# Side-chain replacements in a minibinder against an ABM domain-containing protein

The starting design was a 75-residue helical minibinder that lay with its first helix against the target, an ABM domain-containing protein.

Target sequence: MIVVANRVPVTKGYEREFEKRFDHRLSVVERMPGFIRNEILRPIQGDYYILMTHWESQETFEAWTQSEEFKQVHASMAPKEMCPGPNGFEIHEVILVSEKRP

Starting design: SKSSYFQSGVIKALAVTYVKEGKQENVEYIKEILRQFDKEDALVNLKFLAEFIEENKLGEKGEEFLSFLEEVANE

The two are predicted to dock like this:
Amino acid sequence: MIVVANRVPVTKGYEREFEKRFDHRLSVVERMPGFIRNEILRPIQGDYYILMTHWESQETFEAWTQSEEFKQVHASMAPKEMCPGPNGFEIHEVILVSEKRP
Amino acid sequence: SKSSYFQSGVIKALAVTYVKEGKQENVEYIKEILRQFDKEDALVNLKFLAEFIEENKLGEKGEEFLSFLEEVANE
């Protein structure tokens, strides 16, 4: 299981407008083989959002990047004033999961 | 004006995939996107990609991917 993080700087005052871009589900990626979960993290303290996507393997993530569905999702561009970049990009392997017990 | 925030992440994702898979389709897709940017934004994104390639040690395949995209910046 891997986690792909896209760290997105968002200009102060554009938080609501940025978040509206996710009001509709990302239904395309949610149907991709090996997709596990997507999380959008708003900074409470810090300078950027994190778009975190969980995949069964690096191979399933790479297959997604090569798909027509990937091109479809990334065709839309946000305003430069809202998202000046640069984005951070990181891939991590999950080596341990610990969850709250009932 | 249009933002490259998704495309900065997309370019990096496709660089990682190209290093593993070597598929030209990823290069052509990103060239198509870069042609829609004004020249300044395209050059900034290529600078970020070069830094990413070096920091993550993507090696000769990473530099190959970058060189294909630099062709668009010189159009």

Along that helix, binder Val10, Ala13 and Leu14 met a largely aromatic surface that included target Phe61, Phe70, His74 and Phe89, while binder Lys12 and Thr17 supplied hydrogen bonds. The binder's N-terminus ran beside the target loop from Met77 to Cys83, and its third helix reached target Lys80, Pro86 and Phe89.

All structures and binding outcomes described here were computed, not measured. Each step was compared with the working design, the best design up to that point. Below, residues belong to the binder unless assigned to the target.

## Step 1. V10F and N26Y

Val10 rested against target Phe70 and His74, while Asn26, in helix 2, only grazed target Gln66. Given these replacements, the model expected greatly diminished binding, and neither was kept. No reliable bound arrangement emerged. Phenylalanine may have been too large for the space at position 10, although its effect was not separated from that of Tyr26.

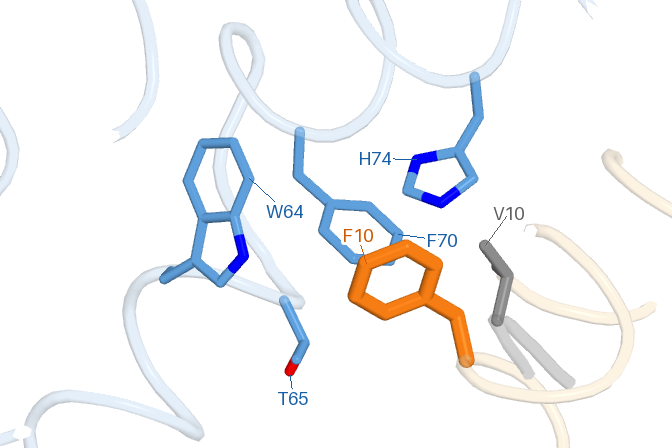
V10F beside target Trp64, Thr65, Phe70 and His74, with the old side chain in gray, the new one in orange and target residues in blue. Here and below, any dashes link polar atoms that lie close in one sampled model; the discussion ignores those that don't recur across predictions.

## Step 2. F6M and S8T

Early in helix 1, Phe6 contacted target Phe22 and Ser8 brushed target Asn87. Carrying both replacements, the binder formed a predicted interaction that roughly matched that of the working design, which was retained. Met6 lay against target Val8 and Cys83 and hydrogen-bonded through its backbone to target Asn87, while Thr8 met target Pro86 and Asn87. These new contacts brought no evident net advantage.

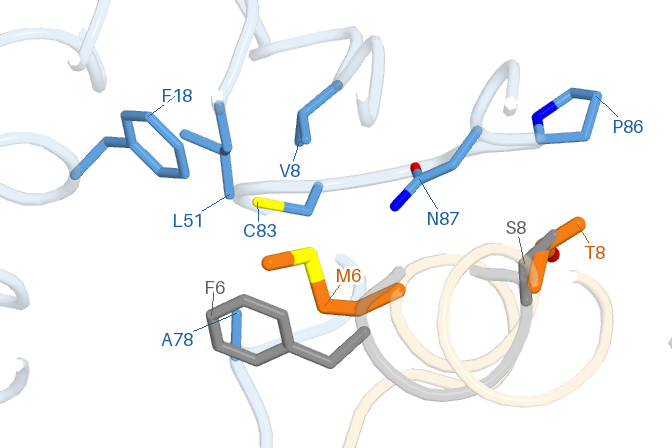
F6M and S8T with target Val8, Leu51, Ala78, Cys83, Pro86 and Asn87.

## Step 3. L14M and K20R

In helix 1, Leu14 sat against target Thr65 and Phe70, and Lys20 against target Glu62. In short, the prediction was better binding, and this variant became the working design. Met14 kept the contact with target Phe70, while Arg20 reached target Gln58 and formed a salt bridge with target Glu62. Arginine's long, charged side chain plausibly suited this polar patch, though Met14 may also have contributed.

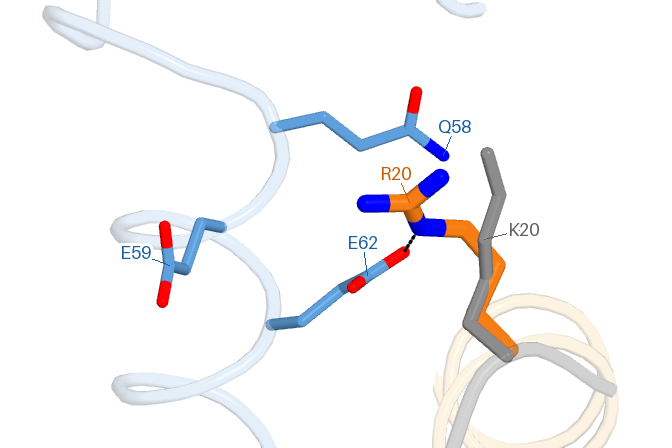
K20R with target Gln58, Glu59 and Glu62.

## Step 4. K2Y and A13S

Lys2, in the N-terminal loop, lightly touched target Ala78, and Ala13 faced target Phe89 from helix 1. With this pair, the model expected much weaker binding, and the working design stood. The binder could not be placed with confidence. A serine hydroxyl buried against an aromatic ring might lack a hydrogen-bond partner, but Tyr2 could not be excluded as a cause.

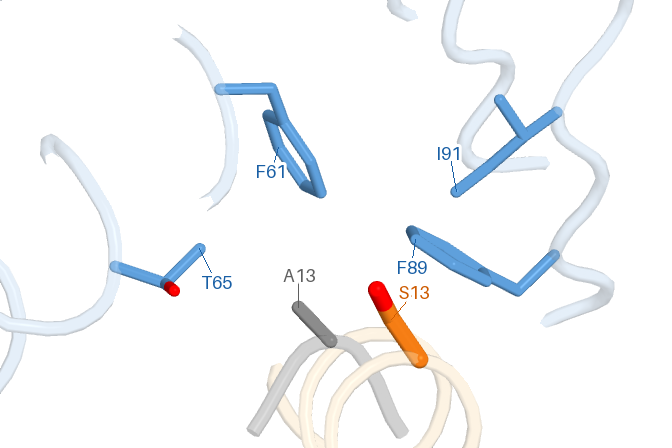
A13S with target Phe61, Thr65, Phe89 and Ile91.

## Step 5. S4Y and F52I

Ser4, just before helix 1, made marginal contact with target Cys83, and Phe52, in helix 3, leaned on target Phe89. The variant's computed interaction was far weaker than that of the working design, and it was set aside. No dependable complex was obtained. Tyrosine may have crowded the target loop, or branched isoleucine may have fitted poorly where a flat ring had been.

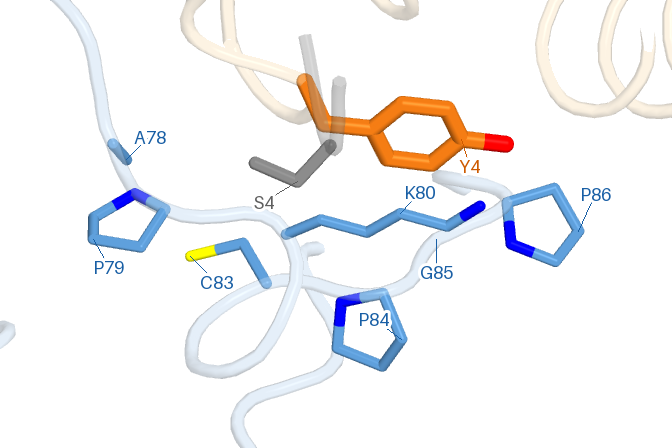
S4Y with target loop residues including Ala78, Lys80, Cys83 and Pro86.

## Step 6. S8H and K12N

Ser8 skimmed target Asn87, while Lys12 hydrogen-bonded to that residue's backbone and lay along target Phe89. The forecast was worse binding, so neither replacement was carried forward. Asn12 still touched target Phe89 but lost the hydrogen bond. His8 contacted target Pro86 and bonded to the target Asn87 backbone itself. One reading is that this could not make up for the loss of lysine's reach.

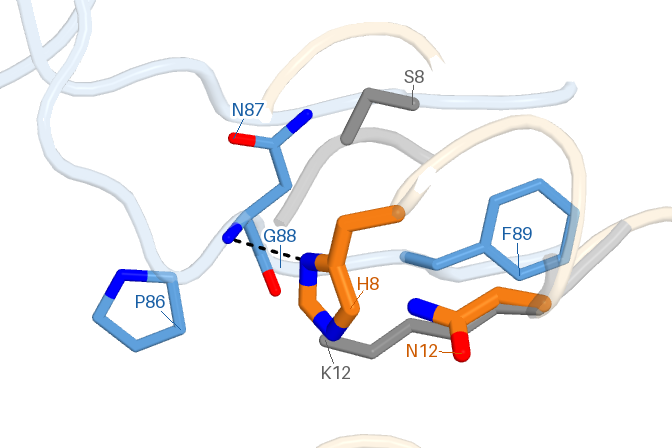
K12N and S8H with target Pro86, Asn87, Gly88 and Phe89.

## Step 7. F37M and F52I

Phe37, in the loop after helix 2, rested on target Met77, and Phe52 on target Phe89. Given these replacements, binding was expected to fall sharply, and the working design was unchanged. The model found no convincing placement. Because step 5 shared F52I and ended similarly, suspicion fell on isoleucine, although it had not been tested alone.

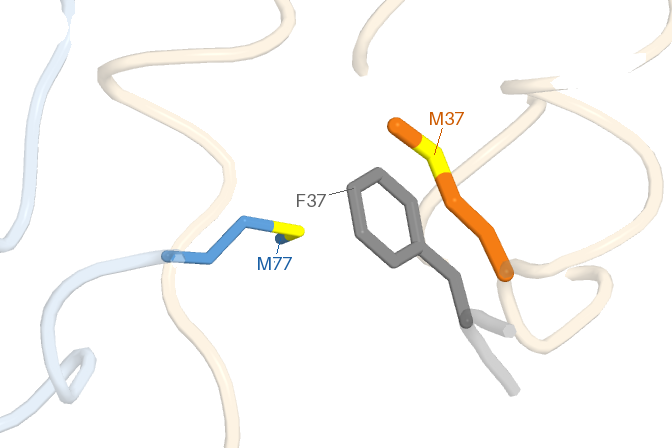
F37M with target Met77.

## Step 8. M14V and F37L

Met14 contacted target Phe70, and Phe37 contacted target Met77. Carrying this pair, the binder formed a far stronger predicted interaction and became the working design. Leu37 preserved the contact with target Met77, whereas Val14 only grazed target Thr65 and Phe70. The contacts did not explain the gain. A smaller residue at position 14 might have let the helix settle more comfortably, but neither replacement was isolated.

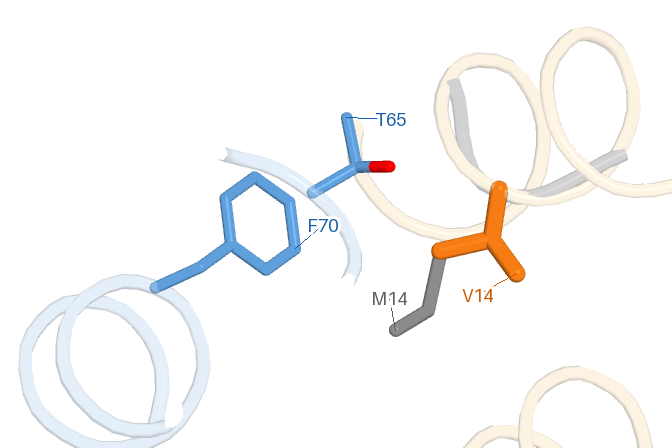
M14V with target Thr65 and Phe70.

## Step 9. K12A and R20Y

Lys12 engaged target Asn87 and Phe89, while Arg20 touched target Gln58 and paired with target Glu62. In brief, much worse binding was predicted, and both replacements were dropped. Ala12 remained against target Phe89, and Tyr20 lay on target Glu59 and Glu62, but the hydrogen bond and the salt bridge were both gone. Losing two polar anchors together probably accounted for the decline.

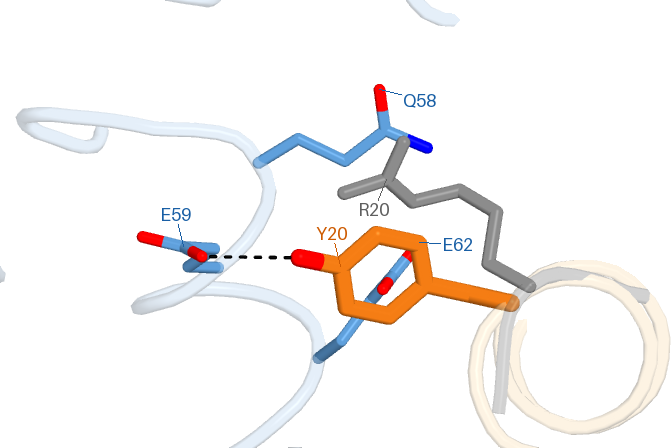
R20Y with target Gln58, Glu59 and Glu62.

## Step 10. R20K and K23I

Arg20 spanned target Gln58 and Glu62, and Lys23, in the loop after helix 1, scarcely reached target Gln66. With these replacements, the model expected diminished binding, and the working design was kept. Lys20 maintained the salt bridge to target Glu62 but lost target Gln58, while Ile23 stayed peripheral. Together with step 3, this suggested that arginine offered useful surface as well as charge, though an effect of Ile23 remained possible.

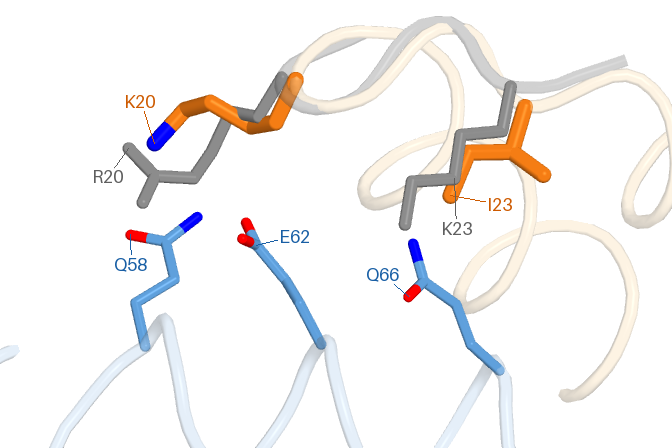
R20K and K23I with target Gln58, Glu62 and Gln66.

## Step 11. A13V and V16K

Ala13 and Val16, a helical turn apart, both lay against target Phe89. The modelled interaction of the variant was far weaker than that of the working design, and it was discarded. Its position on the target was uncertain. Valine may have overfilled a tight space at position 13, and Lys16 would have brought charge to a hydrophobic surface.

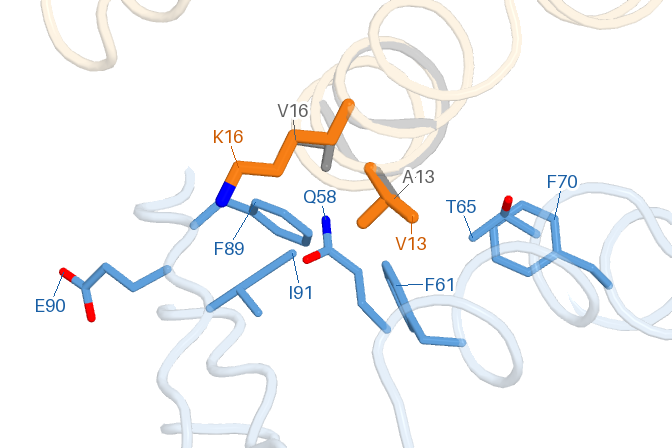
A13V and V16K, with the variant laid onto the earlier design's pose, near target Phe61, Thr65, Phe89 and Ile91.

## Step 12. K12W and V14L

Lys12 bonded to the target Asn87 backbone beside target Phe89, and Val14 lightly touched target Thr65 and Phe70. The prediction here was much poorer binding, and neither replacement was adopted. No well-defined complex resulted. Leu14 had been compatible with the starting complex, so bulky tryptophan seemed the likelier disruption, although both could have added crowding.

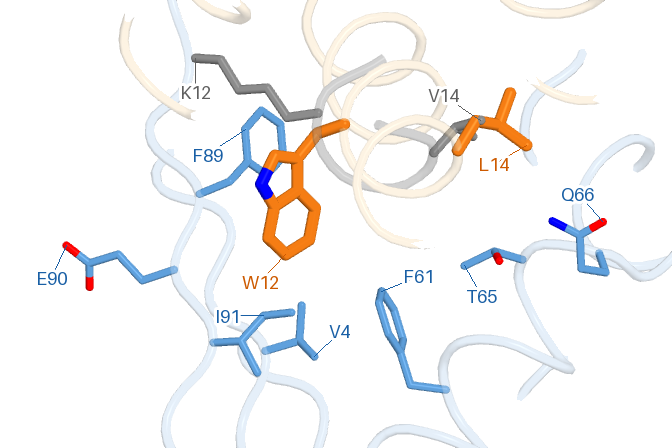
K12W and V14L with target Phe61, Thr65, Gln66, Phe89 and Ile91.

## Step 13. L37F and F48W

Leu37 touched target Met77, and Phe48, in helix 3, sat on target Pro86. Given this pair, the model expected improved binding, and the variant became the working design. Phe37 again met target Met77, and Trp48 covered target Gly85 as well as Pro86. Elsewhere, Ser4 gained a hydrogen bond to the target Ala78 backbone, and Phe6 engaged target Leu51 and Asn87. The broad indole ring plausibly suited the glycine–proline stretch, although its contribution was not isolated.

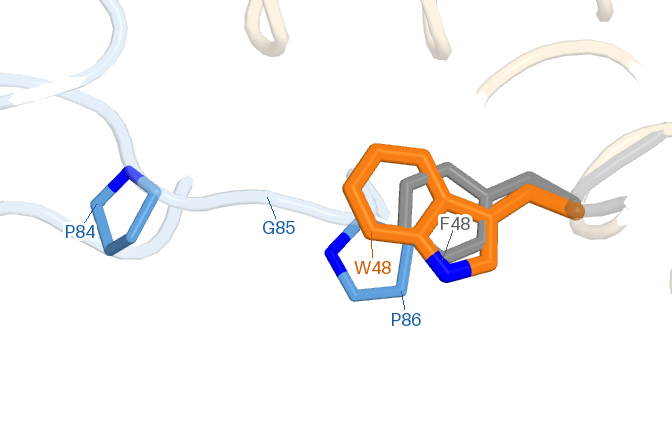
F48W with target Pro84, Gly85 and Pro86.

## Step 14. T17V and F37R

Thr17, in helix 1, hydrogen-bonded to target Thr65 and touched target Glu62 and Gln66, while Phe37 covered target Met77. Carrying these replacements, the binder had a far weaker predicted interaction, and the working design stood. Val17 occupied the same site without the hydrogen bond. Arg37 made no stable target contact, and Ile33 also parted from target Met77. The missing hydroxyl, the lost hydrophobic cover or both could have been responsible.

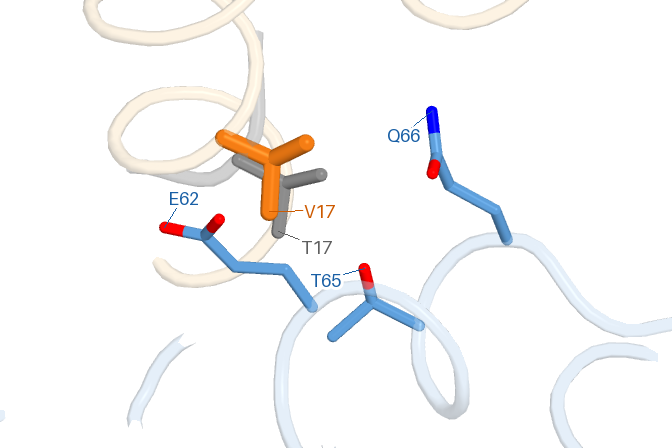
T17V with target Glu62, Thr65 and Gln66.

## Step 15. F6Y and W48F

Phe6 nestled among target Val8, Leu51, Ala78 and Cys83, and Trp48 lay across target Gly85 and Pro86. In short, binding was predicted to be worse, and the pair was not kept. Tyr6 lost target Leu51, Phe48 lost target Gly85, and Ser4 gave up its hydrogen bond to target Ala78. This fitted a benefit from tryptophan, though tyrosine's hydroxyl may also have been unwelcome in a nonpolar pocket.

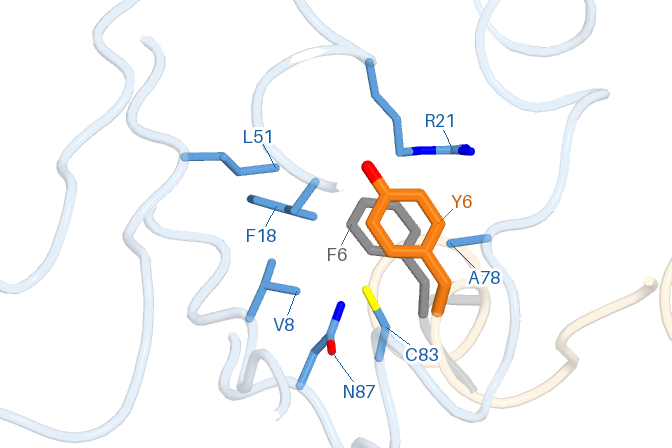
F6Y with target Val8, Phe18, Leu51, Ala78, Cys83 and Asn87.

## Step 16. S3K and F52I

Near the N-terminus, Ser3 brushed target Ala78 and Lys80, while Phe52 adjoined target Phe89. With these replacements, the model expected severely reduced binding, and the working design remained. The binder had no trustworthy placement. Lys3 might have been repelled by target Lys80, but a third such result with F52I, each time with a different partner, pointed more toward isoleucine.

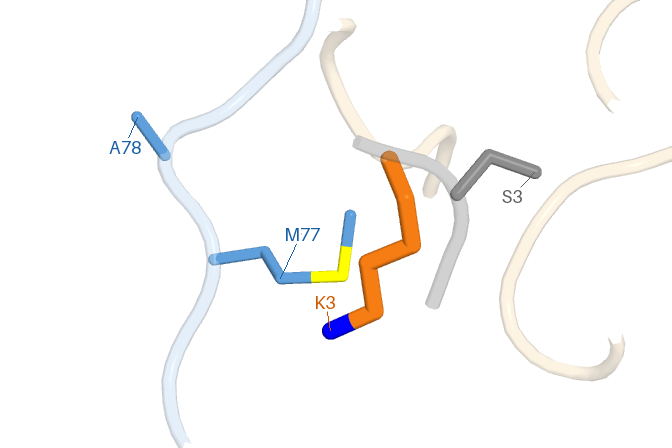
S3K with target Met77 and Ala78.

## Step 17. Q7I and F52M

Gln7, in helix 1, hydrogen-bonded to the target His74 backbone and touched target Met77, while Phe52 contacted target Phe89. The variant's computed interaction about equalled that of the working design, which was retained. Ile7 kept target Met77 without the hydrogen bond, and Met52 only skimmed target Phe89. Neither that bond nor a ring at position 52 therefore seemed essential, and flexible methionine may have fitted where branched isoleucine could not.

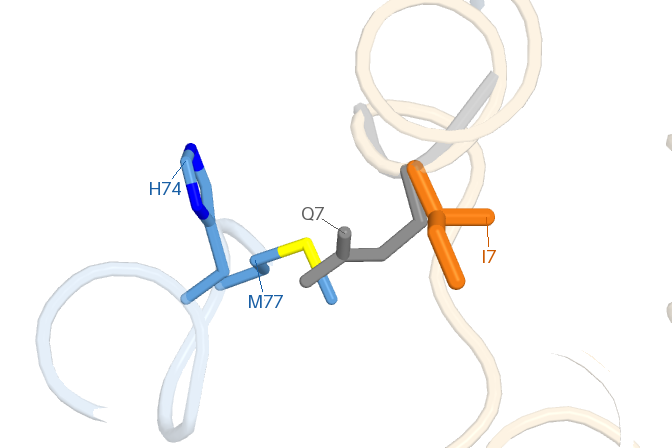
Q7I with target His74 and Met77.

## Step 18. A13G and W48R

Ala13 faced target Phe89, and Trp48 covered target Gly85 and Pro86. The forecast was far worse binding, and both replacements were rejected. The model could not settle on a bound arrangement. Glycine removes a methyl group and tends to loosen helices, while arginine substitutes a flexible, charged chain for a broad ring, so either could have been the cause.

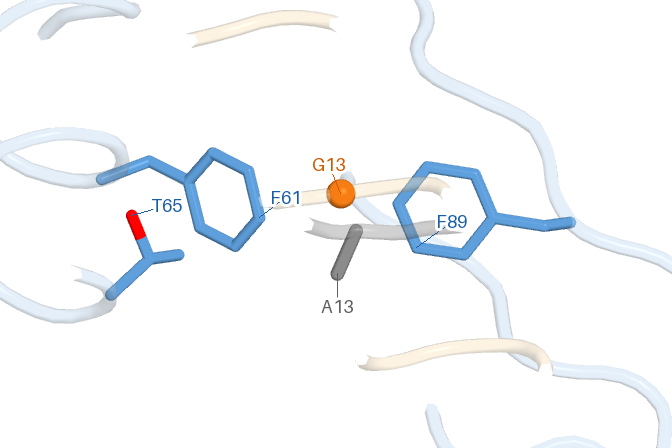
A13G with target Phe61, Thr65 and Phe89.

## The final design and what the target favors

The best design overall came from step 13. It differed from the start by L14V, K20R and F48W, had a confidently modelled interface, and was predicted to bind far better.

Final design: SKSSYFQSGVIKAVAVTYVREGKQENVEYIKEILRQFDKEDALVNLKWLAEFIEENKLGEKGEEFLSFLEEVANE

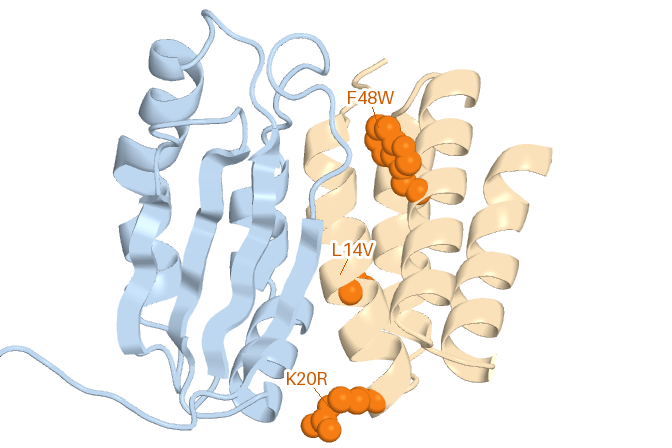
The whole final complex, with the target in pale blue, the binder in pale orange and side chains that differ from the start as orange spheres.

Because replacements came in pairs, preferences at single positions remained inferences. Along helix 1, the predictions favored compact nonpolar side chains against the target's aromatic surface: Val10 and Val14 near target Phe70, and Ala13 and Val16 on target Phe89. They also favored polar anchors around that core, with Lys12 reaching the target Asn87 backbone, Thr17 bonding to target Thr65 and Arg20 pairing with target Glu62.

Larger hydrophobic residues were preferred farther out: Phe6 in the pocket by target Val8 and Leu51, phenylalanine or leucine at position 37 by target Met77, Trp48 over target Gly85 and Pro86, and phenylalanine or methionine at position 52 near target Phe89. The predictions disfavored variants that added bulk at position 10, replaced Ala13, removed the polar anchors, put isoleucine at position 52, or brought positive charge to the hydrophobic contacts at positions 16, 37 and 48.